A binder for this site on a DUF1499 domain-containing protein faces a mixed chemical surface. A helix displays glutamates and lysine among nonpolar side chains, and the strand beside it offers isoleucines and a tyrosine. Covering nonpolar groups is usually favorable, but stripping water from nearby charges has a cost. The binder here is a nanobody. All structures and binding outcomes below are computed, and none has been measured at the bench.

Target sequence: MKYILILSLLLLVGCTPATKKETGIIQGKFYPCPTSPNCVSSMVIEKNSHYIKPIVYNNITRNLAKEKIIVILEKSKNTTIIEYNDEYIHAEVRSAFFKFIDDIEFYFPKDKNIIHVRSLARTGYSDFGVNRKRMEKIRVKFYE

Starting nanobody: EVQLVESGGGLVQAGGSLRLSCVASGITVSDNPLAWYRQPPGNERDWVATILIKTTFYADSVKGRFTVSRDNAKNTLYLQMNSLEPEDTATYYCWDLSRQIWGQGTLVTVSS

Backbone model:
Amino acid sequence: MKYILILSLLLLVGCTPATKKETGIIQGKFYPCPTSPNCVSSMVIEKNSHYIKPIVYNNITRNLAKEKIIVILEKSKNTTIIEYNDEYIHAEVRSAFFKFIDDIEFYFPKDKNIIHVRSLARTGYSDFGVNRKRMEKIRVKFYE
Amino acid sequence: EVQLVESGGGLVQAGGSLRLSCVASGITVSDNPLAWYRQPPGNERDWVATILIKTTFYADSVKGRFTVSRDNAKNTLYLQMNSLEPEDTATYYCWDLSRQIWGQGTLVTVSS
């Protein structure tokens, strides 16, 4: 009972438009997806409904893989890269008429030829698969 | 054909400043994501900074000391390096992200 009331108060505060959710890399991991279906992550087990496969690359360097992602994001509508460093890229996708923001994150471990991905909506419950579809479109462009 | 030609390297004392230039041909610097990398002696190339169409990002080791800018009239990318340290000694390279083209590099040596 107390946890439901506390959670409801936190959810009400977190339901304001443009409220920032946790993003970033902590000890090589994304923050967990919330329970709502509007988040996908490559860092959960495959049977989890939030799962999306990472982007695998071969025959290019880790740095080149990062730069391919940057070029794809720069060409994407309503997308702004807000953080870019050695192992991590964070971008926001903004609606023109709504204050909805999706976060897109990429992590580039030094010891594997994979790109871990996470994509989530900051507000709402369902995104009708938009975050998954967006990430799959990025995967297609990465291999072009 | 696309070419990137760096210049402005040299010897400078610690605490000093240098400005590097990267003159582009075959592309327009205002329309293309570009980057600066550096290769310290005996080491691999390290990322320094990336300039996108609207935003610039820097490696933590150079934030606050280095600034990237464009001069569209001269089709040139600049790297302004201030408060130089001996650890900044490296060959500095300009890089076209989209076409994967390097310049020839310019050597910067920072003496103690």
């Amino acid at each position: 009972m107390k946890y439901i009331l506390i959670l409801s108060l936190l959810l009400l505060v977190g339901c304001t438009p443009a409220t920032k959710k946790e993003t970033g890399i902590i000890q090589g991991k994304f923050y967990p997806c919330p329970t709502s279906p509007n988040c996908v992550s490559s860092m959960v087990i495959e049977k989890n409904s939030h799962y999306i496969k990472p982007i695998v690359y071969n025959n290019i360097t880790r740095n080149l893989a990062k730069e391919k992602i940057i070029v794809i994001l720069e060409k994407s509508k309503n997308t702004t890269i807000i953080e870019y460093n050695d192992e991590y890229i964070h971008a926001e996708v903004r609606s023109a008429f709504f204050k909805f923001i999706d976060d897109i994150e990429f992590y580039f471990p030094k010891d594997k030829n994979i790109i871990h991905v996470r994509s989530l909506a900051r507000t709402g419950y369902s995104d009708f698969g938009v975050n998954r579809k967006r990430m799959e479109k990025i995967r297609v462009k990465f291999y072009e | 054909e696309v070419q990137l030609v760096e210049s402005g390297g040299g010897l400078v004392q610690a605490g000093g400043s240098l400005r590097l230039s990267c003159v582009a041909s075959g592309i327009t610097v205002s329309d293309n994501p570009l980057a600066w990398y550096r290769q310290p002696p005996g080491n691999e190339r390290d990322w320094v900074a990336t300039i996108l169409i609207k935003t610039t990002f820097y490696a933590d080791s150079v934030k606050g000391r280095f600034t990237v800018s464009r001069d569209n009239a001269k089709n040139t990318l600049y790297l302004q390096m201030n408060s130089l340290e001996p650890e900044d000694t490296a060959t500095y390279y300009c890089w076209d992200l989209s076409r994967q083209i390097w310049g020839q590099g310019t050597l910067v040596t920072v003496s103690s």

Numbering runs sequentially along each chain, not by an antibody scheme. Each mutant is built from, and compared with, the best design so far, called the parent.

The first mutant carries L97→F and S98→A in CDR3, where L97 rests against target E67 and S98 grazes target V71. It ranks worse, and the parent stays. No reliable binding arrangement emerges, so contacts cannot explain the result or assign it to either swap.

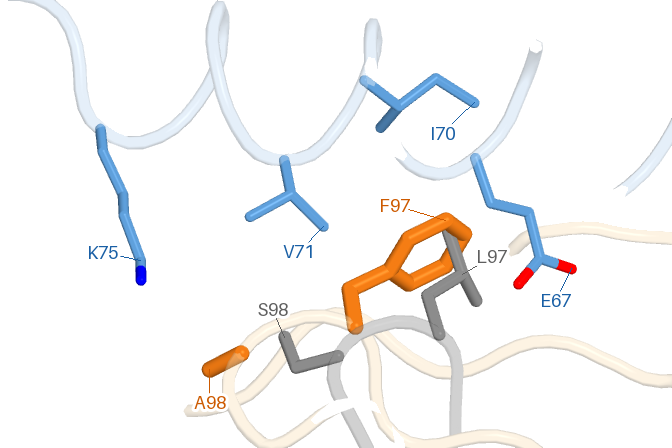
L97→F and S98→A near target E67, I70, V71 and K75, with old side chains gray, new ones orange and target residues blue. Each close-up shows one of several predicted models, with close polar atoms joined by dashes; the text follows the consensus of the predictions, so the two can differ.

In CDR2, L52→R, I53→L and F57→Y come together. L52 touches target I70, E74 and I81, the backbone of I53 hydrogen-bonds to E74, and F57 lies along the target strand from I81 to Y84. The result is a predicted loss. The mutant's placement is uncertain, though added polarity may suit this largely nonpolar patch poorly.

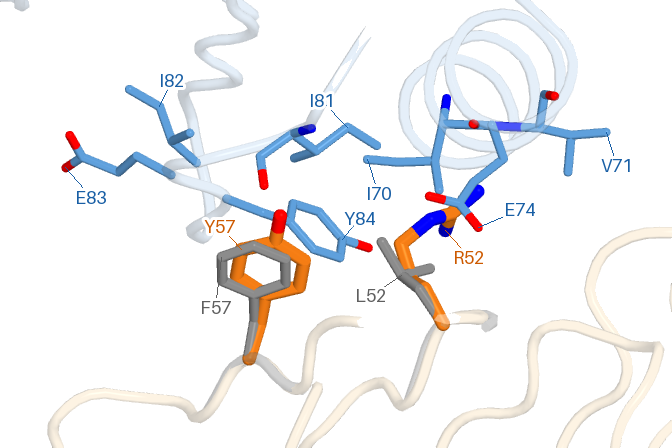
L52→R and F57→Y, overlaid on the parent's pose, near target I70, E74 and I81 to Y84.

L52→Y alone changes the leucine that meets target I70, E74 and I81. This mutant is inferior by the score. It cannot be placed with confidence, but a plausible inference is that leucine's moderate size and nonpolar surface fit between helix and strand better than a broad phenol ring.

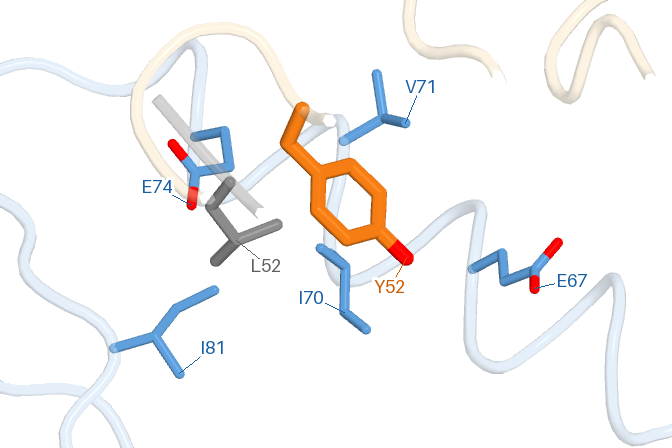
L52→Y beside target I70, E74 and I81.

S98→E and Q100→K put charges on two CDR3 residues that only brush target V71 and L64, respectively. The mutant ranks far better and becomes the parent. E98 lies against V71 and forms a salt bridge with target K75, while K100 makes no lasting contact. Glutamate probably helps by offering methylene groups to the valine and a carboxylate to the lysine, although the two swaps are not tested separately.

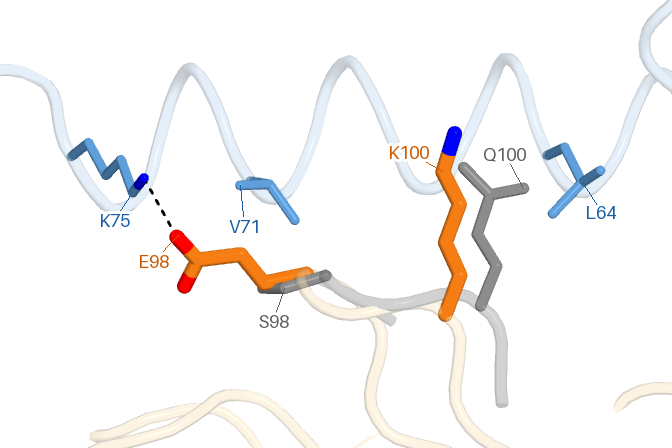
S98→E and Q100→K with target L64, V71 and K75.

P33→L replaces a CDR1 proline that has no consistent contact with the target. The swap is predicted to boost binding and is carried forward. L33 reaches target E74; meanwhile binder L97 picks up target V71, and binder L52 lets go of target I81. The longer side chain likely fills space beside the helix, though removing proline also frees the backbone.

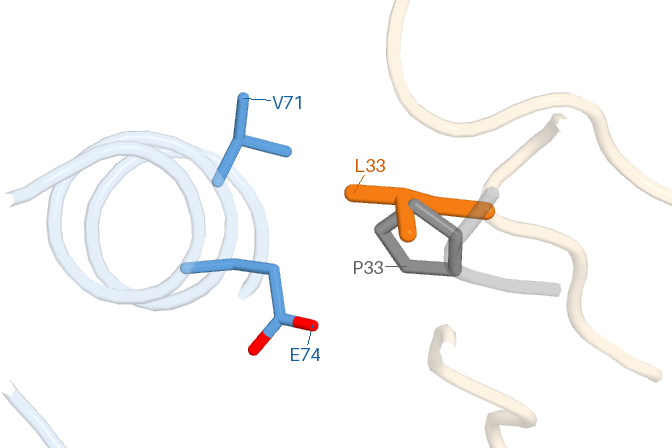
P33→L next to target V71 and E74.

The next mutant combines L52→H and L97→R. In the parent, L52 touches target I70 and E74, and L97 touches target E67 and V71. The mutant is predicted to bind worse and is set aside. H52 hydrogen-bonds to E74 and R97 forms a salt bridge with E67, but the nanobody shifts. Despite new framework contacts around target N63 and L64, binder L33 leaves E74 and binder W47 leaves target Y84. The new polar bonds apparently fail to repay the lost packing.

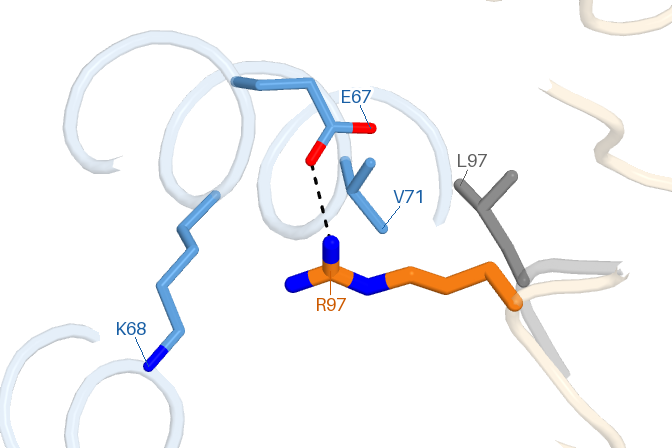
L97→R near target E67, K68 and V71, with the parent overlaid on the mutant's pose.

T50→V, L97→D and E98→R alter the threonine against target Y84, the leucine against target E67 and V71, and the glutamate paired with target K75. A large predicted loss follows. There is no dependable model of the complex, but charge repulsion is a reasonable suspect: in the parent's arrangement, D97 would face E67 and R98 would face K75.

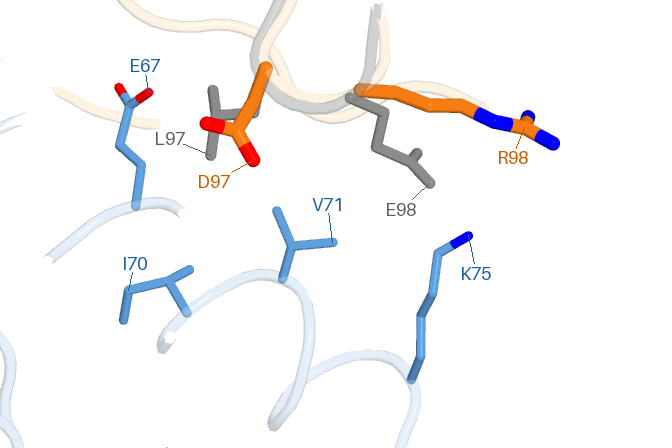
L97→D and E98→R, overlaid on the parent's pose, near target E67, V71 and K75.

Another mutant carries F57→I, L97→A and K100→N. F57 covers target I81 to Y84, L97 meets target E67 and V71, and K100 has no regular partner. It ranks far worse. Its position on the target is unresolved; shrinking two nonpolar side chains may weaken packing against strand and helix at once.

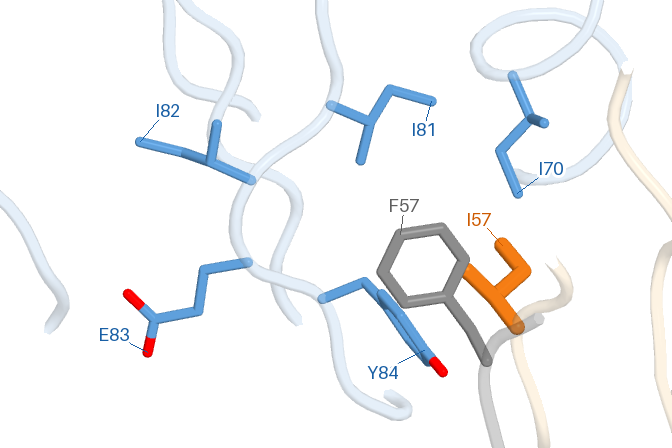
F57→I beside target I70 and I81 to Y84.

L33→M, A35→Y and L97→N span CDR1 and CDR3. L33 leans on target E74, A35 has no persistent contact, and L97 sits against target E67 and V71. By the score, this mutant is far inferior. With no trustworthy structure, crowding by the tyrosine cannot be told apart from the loss of either leucine.

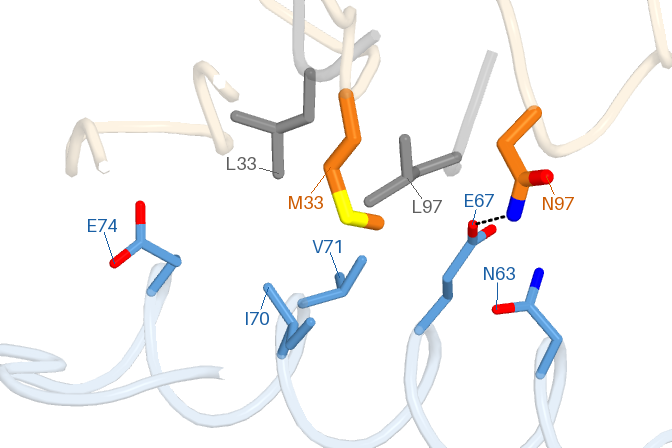
L33→M and L97→N near target E67, I70, V71 and E74.

I53→G removes the side chain from a residue whose backbone hydrogen-bonds to target E74. The swap is predicted to diminish binding sharply. No clear binding geometry remains. Glycine has the same backbone bonding groups, so the likelier cause is indirect: its flexibility may leave CDR2 less well shaped for the helix.

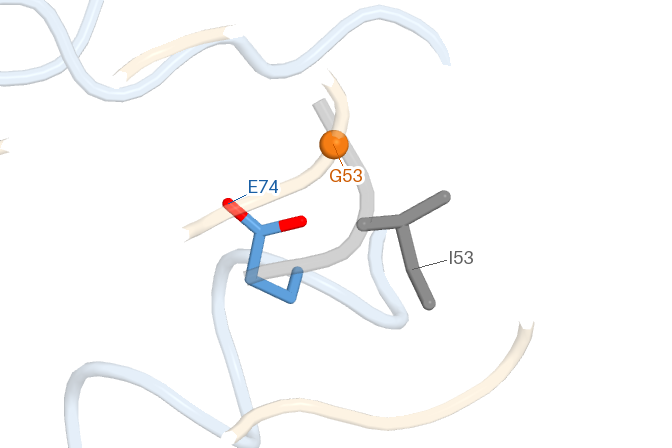
I53→G with target E74.

L97→R now appears alone, replacing the leucine that contacts target E67 and V71. The predicted loss is large, and the parent is kept. The salt bridge seen alongside H52 cannot be confirmed, because this mutant finds no convincing placement. Leucine's compact, nonpolar shape seems to matter more here than a charge opposite to that of E67.

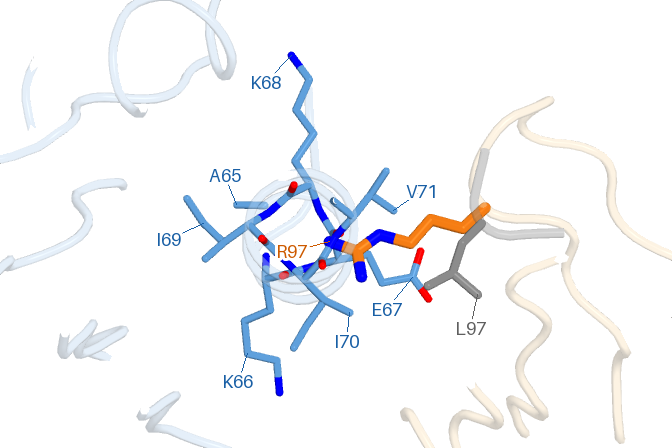
L97→R, overlaid on the parent's pose, along target A65 to V71.

L52→G, F57→V and W95→V each install a smaller residue. L52 touches target I70 and E74, F57 spans the target strand, and W95 both presses against and hydrogen-bonds to target E67. The mutant is predicted to bind far worse. G52 just skims E74, V57 reaches I70 and Y84 but loses the rest of the strand, and V95 has no stable contact. The nanobody shifts, its W47 trading target Y84 and N85 for a backbone hydrogen bond with N63. Too little side-chain surface probably remains to hold the earlier arrangement.

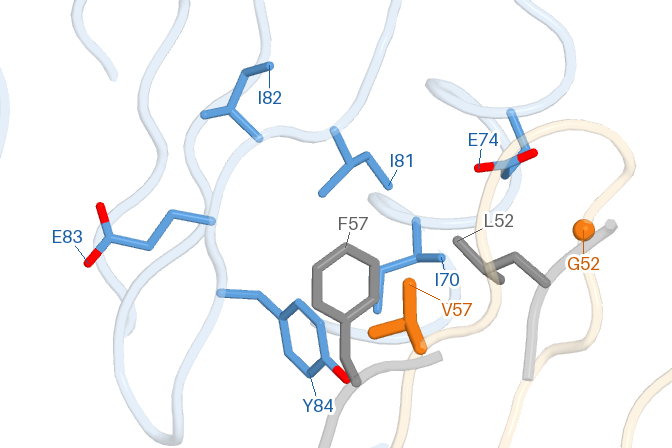
F57→V and L52→G near target I70, E74 and I81 to Y84.

N32→S, I53→P and W95→R change all three CDRs. N32 has no sustained contact, I53 makes its backbone hydrogen bond to target E74, and W95 lies against target E67 and hydrogen-bonds to it. The mutant is superior by the score and takes over as parent. R95 keeps the packing against E67 and forms a salt bridge with it, P53 only grazes E74, and S32 stays out of contact. Binder R45 gains a backbone hydrogen bond with target N63, binder L97 moves from target V71 to I70, and binder L52 releases I70. Charge pairing is a likely contributor, and proline may restrain CDR2 where glycine would loosen it, but no swap is isolated.

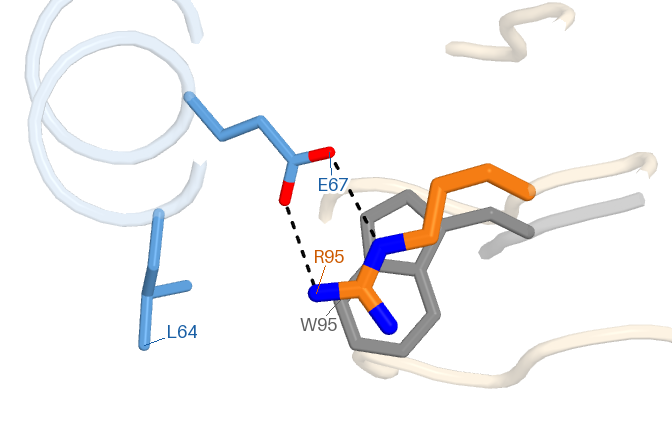
W95→R beside target L64 and E67.

R95→W and K100→E change the arginine paired with target E67 and a lysine that, in this parent, rests on target L64. The mutant ranks worse. W95 makes a hydrogen bond in place of the salt bridge, E100 hardly reaches L64, and binder L97 regains target V71. The result suggests that positive charge is useful near E67, though either swap could be responsible.

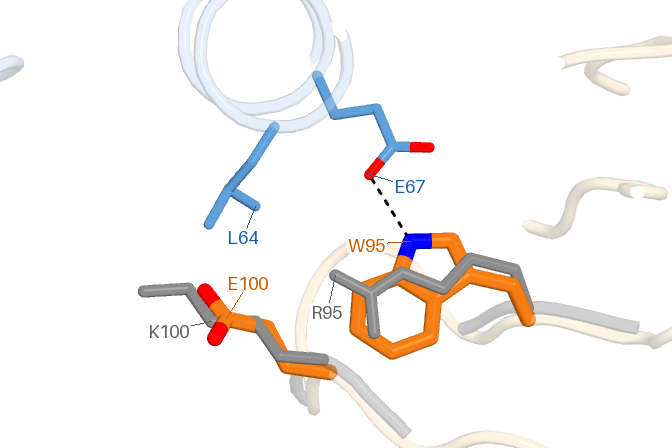
R95→W and K100→E with target L64 and E67.

Y58→N, R95→Y and L97→I replace a tyrosine without a steady partner, the arginine bridging to target E67, and the leucine against target E67 and I70. Together they are predicted to diminish binding. N58 brushes target Y84, Y95 touches and hydrogen-bonds to E67, and I97 keeps E67 but loses I70. Binder R45 loses its bond to target N63, and binder E98 its packing against target K75. The missing arginine salt bridge and looser packing may both contribute.

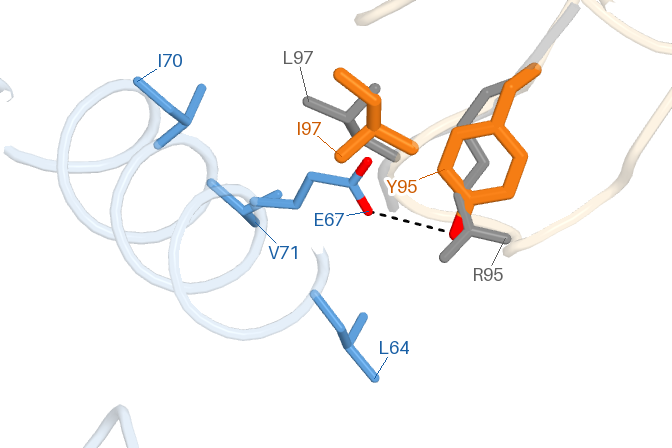
L97→I and R95→Y near target L64, E67, I70 and V71.

The best design overall is the standing parent, which carries N32→S, P33→L, I53→P, W95→R, S98→E and Q100→K. It ranks far better than the start, and its interface is predicted with confidence.

Final nanobody: EVQLVESGGGLVQAGGSLRLSCVASGITVSDSLLAWYRQPPGNERDWVATILPKTTFYADSVKGRFTVSRDNAKNTLYLQMNSLEPEDTATYYCRDLERKIWGQGTLVTVSS

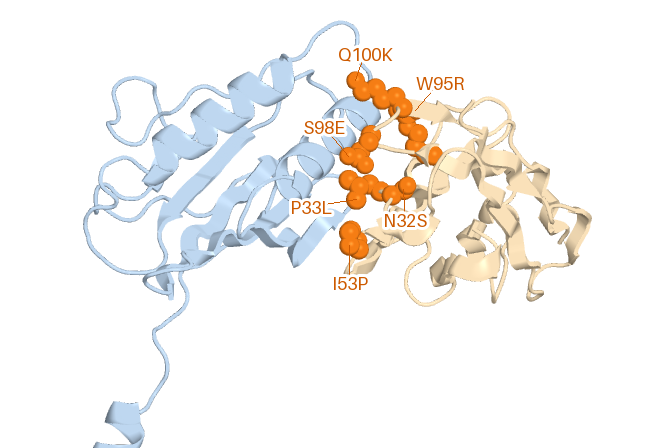
The whole final complex, with the target pale blue, the binder pale orange and side chains that differ from the start as orange spheres.

The predictions favor a binder that answers the helix's charges while keeping nonpolar packing between them. That means arginine at 95 for target E67 and glutamate at 98 for target K75, although both arrive alongside other swaps. Leucines at 33, 52 and 97 together cover target E67, I70, V71 and E74, and binder K100 rests on target L64. Against the strand, the favored design keeps aromatic F57 and W47 with the smaller T50, while its framework residues Y37 and R45 hydrogen-bond to target E67 and N63, respectively.

The predictions most directly disfavor tyrosine at 52, glycine at 53 and arginine at 97, each tested alone. Combined swaps also argue against placing like charges opposite E67 and K75, or shrinking the side chains that cover helix and strand. A new salt bridge appears worthwhile when the surrounding packing largely survives.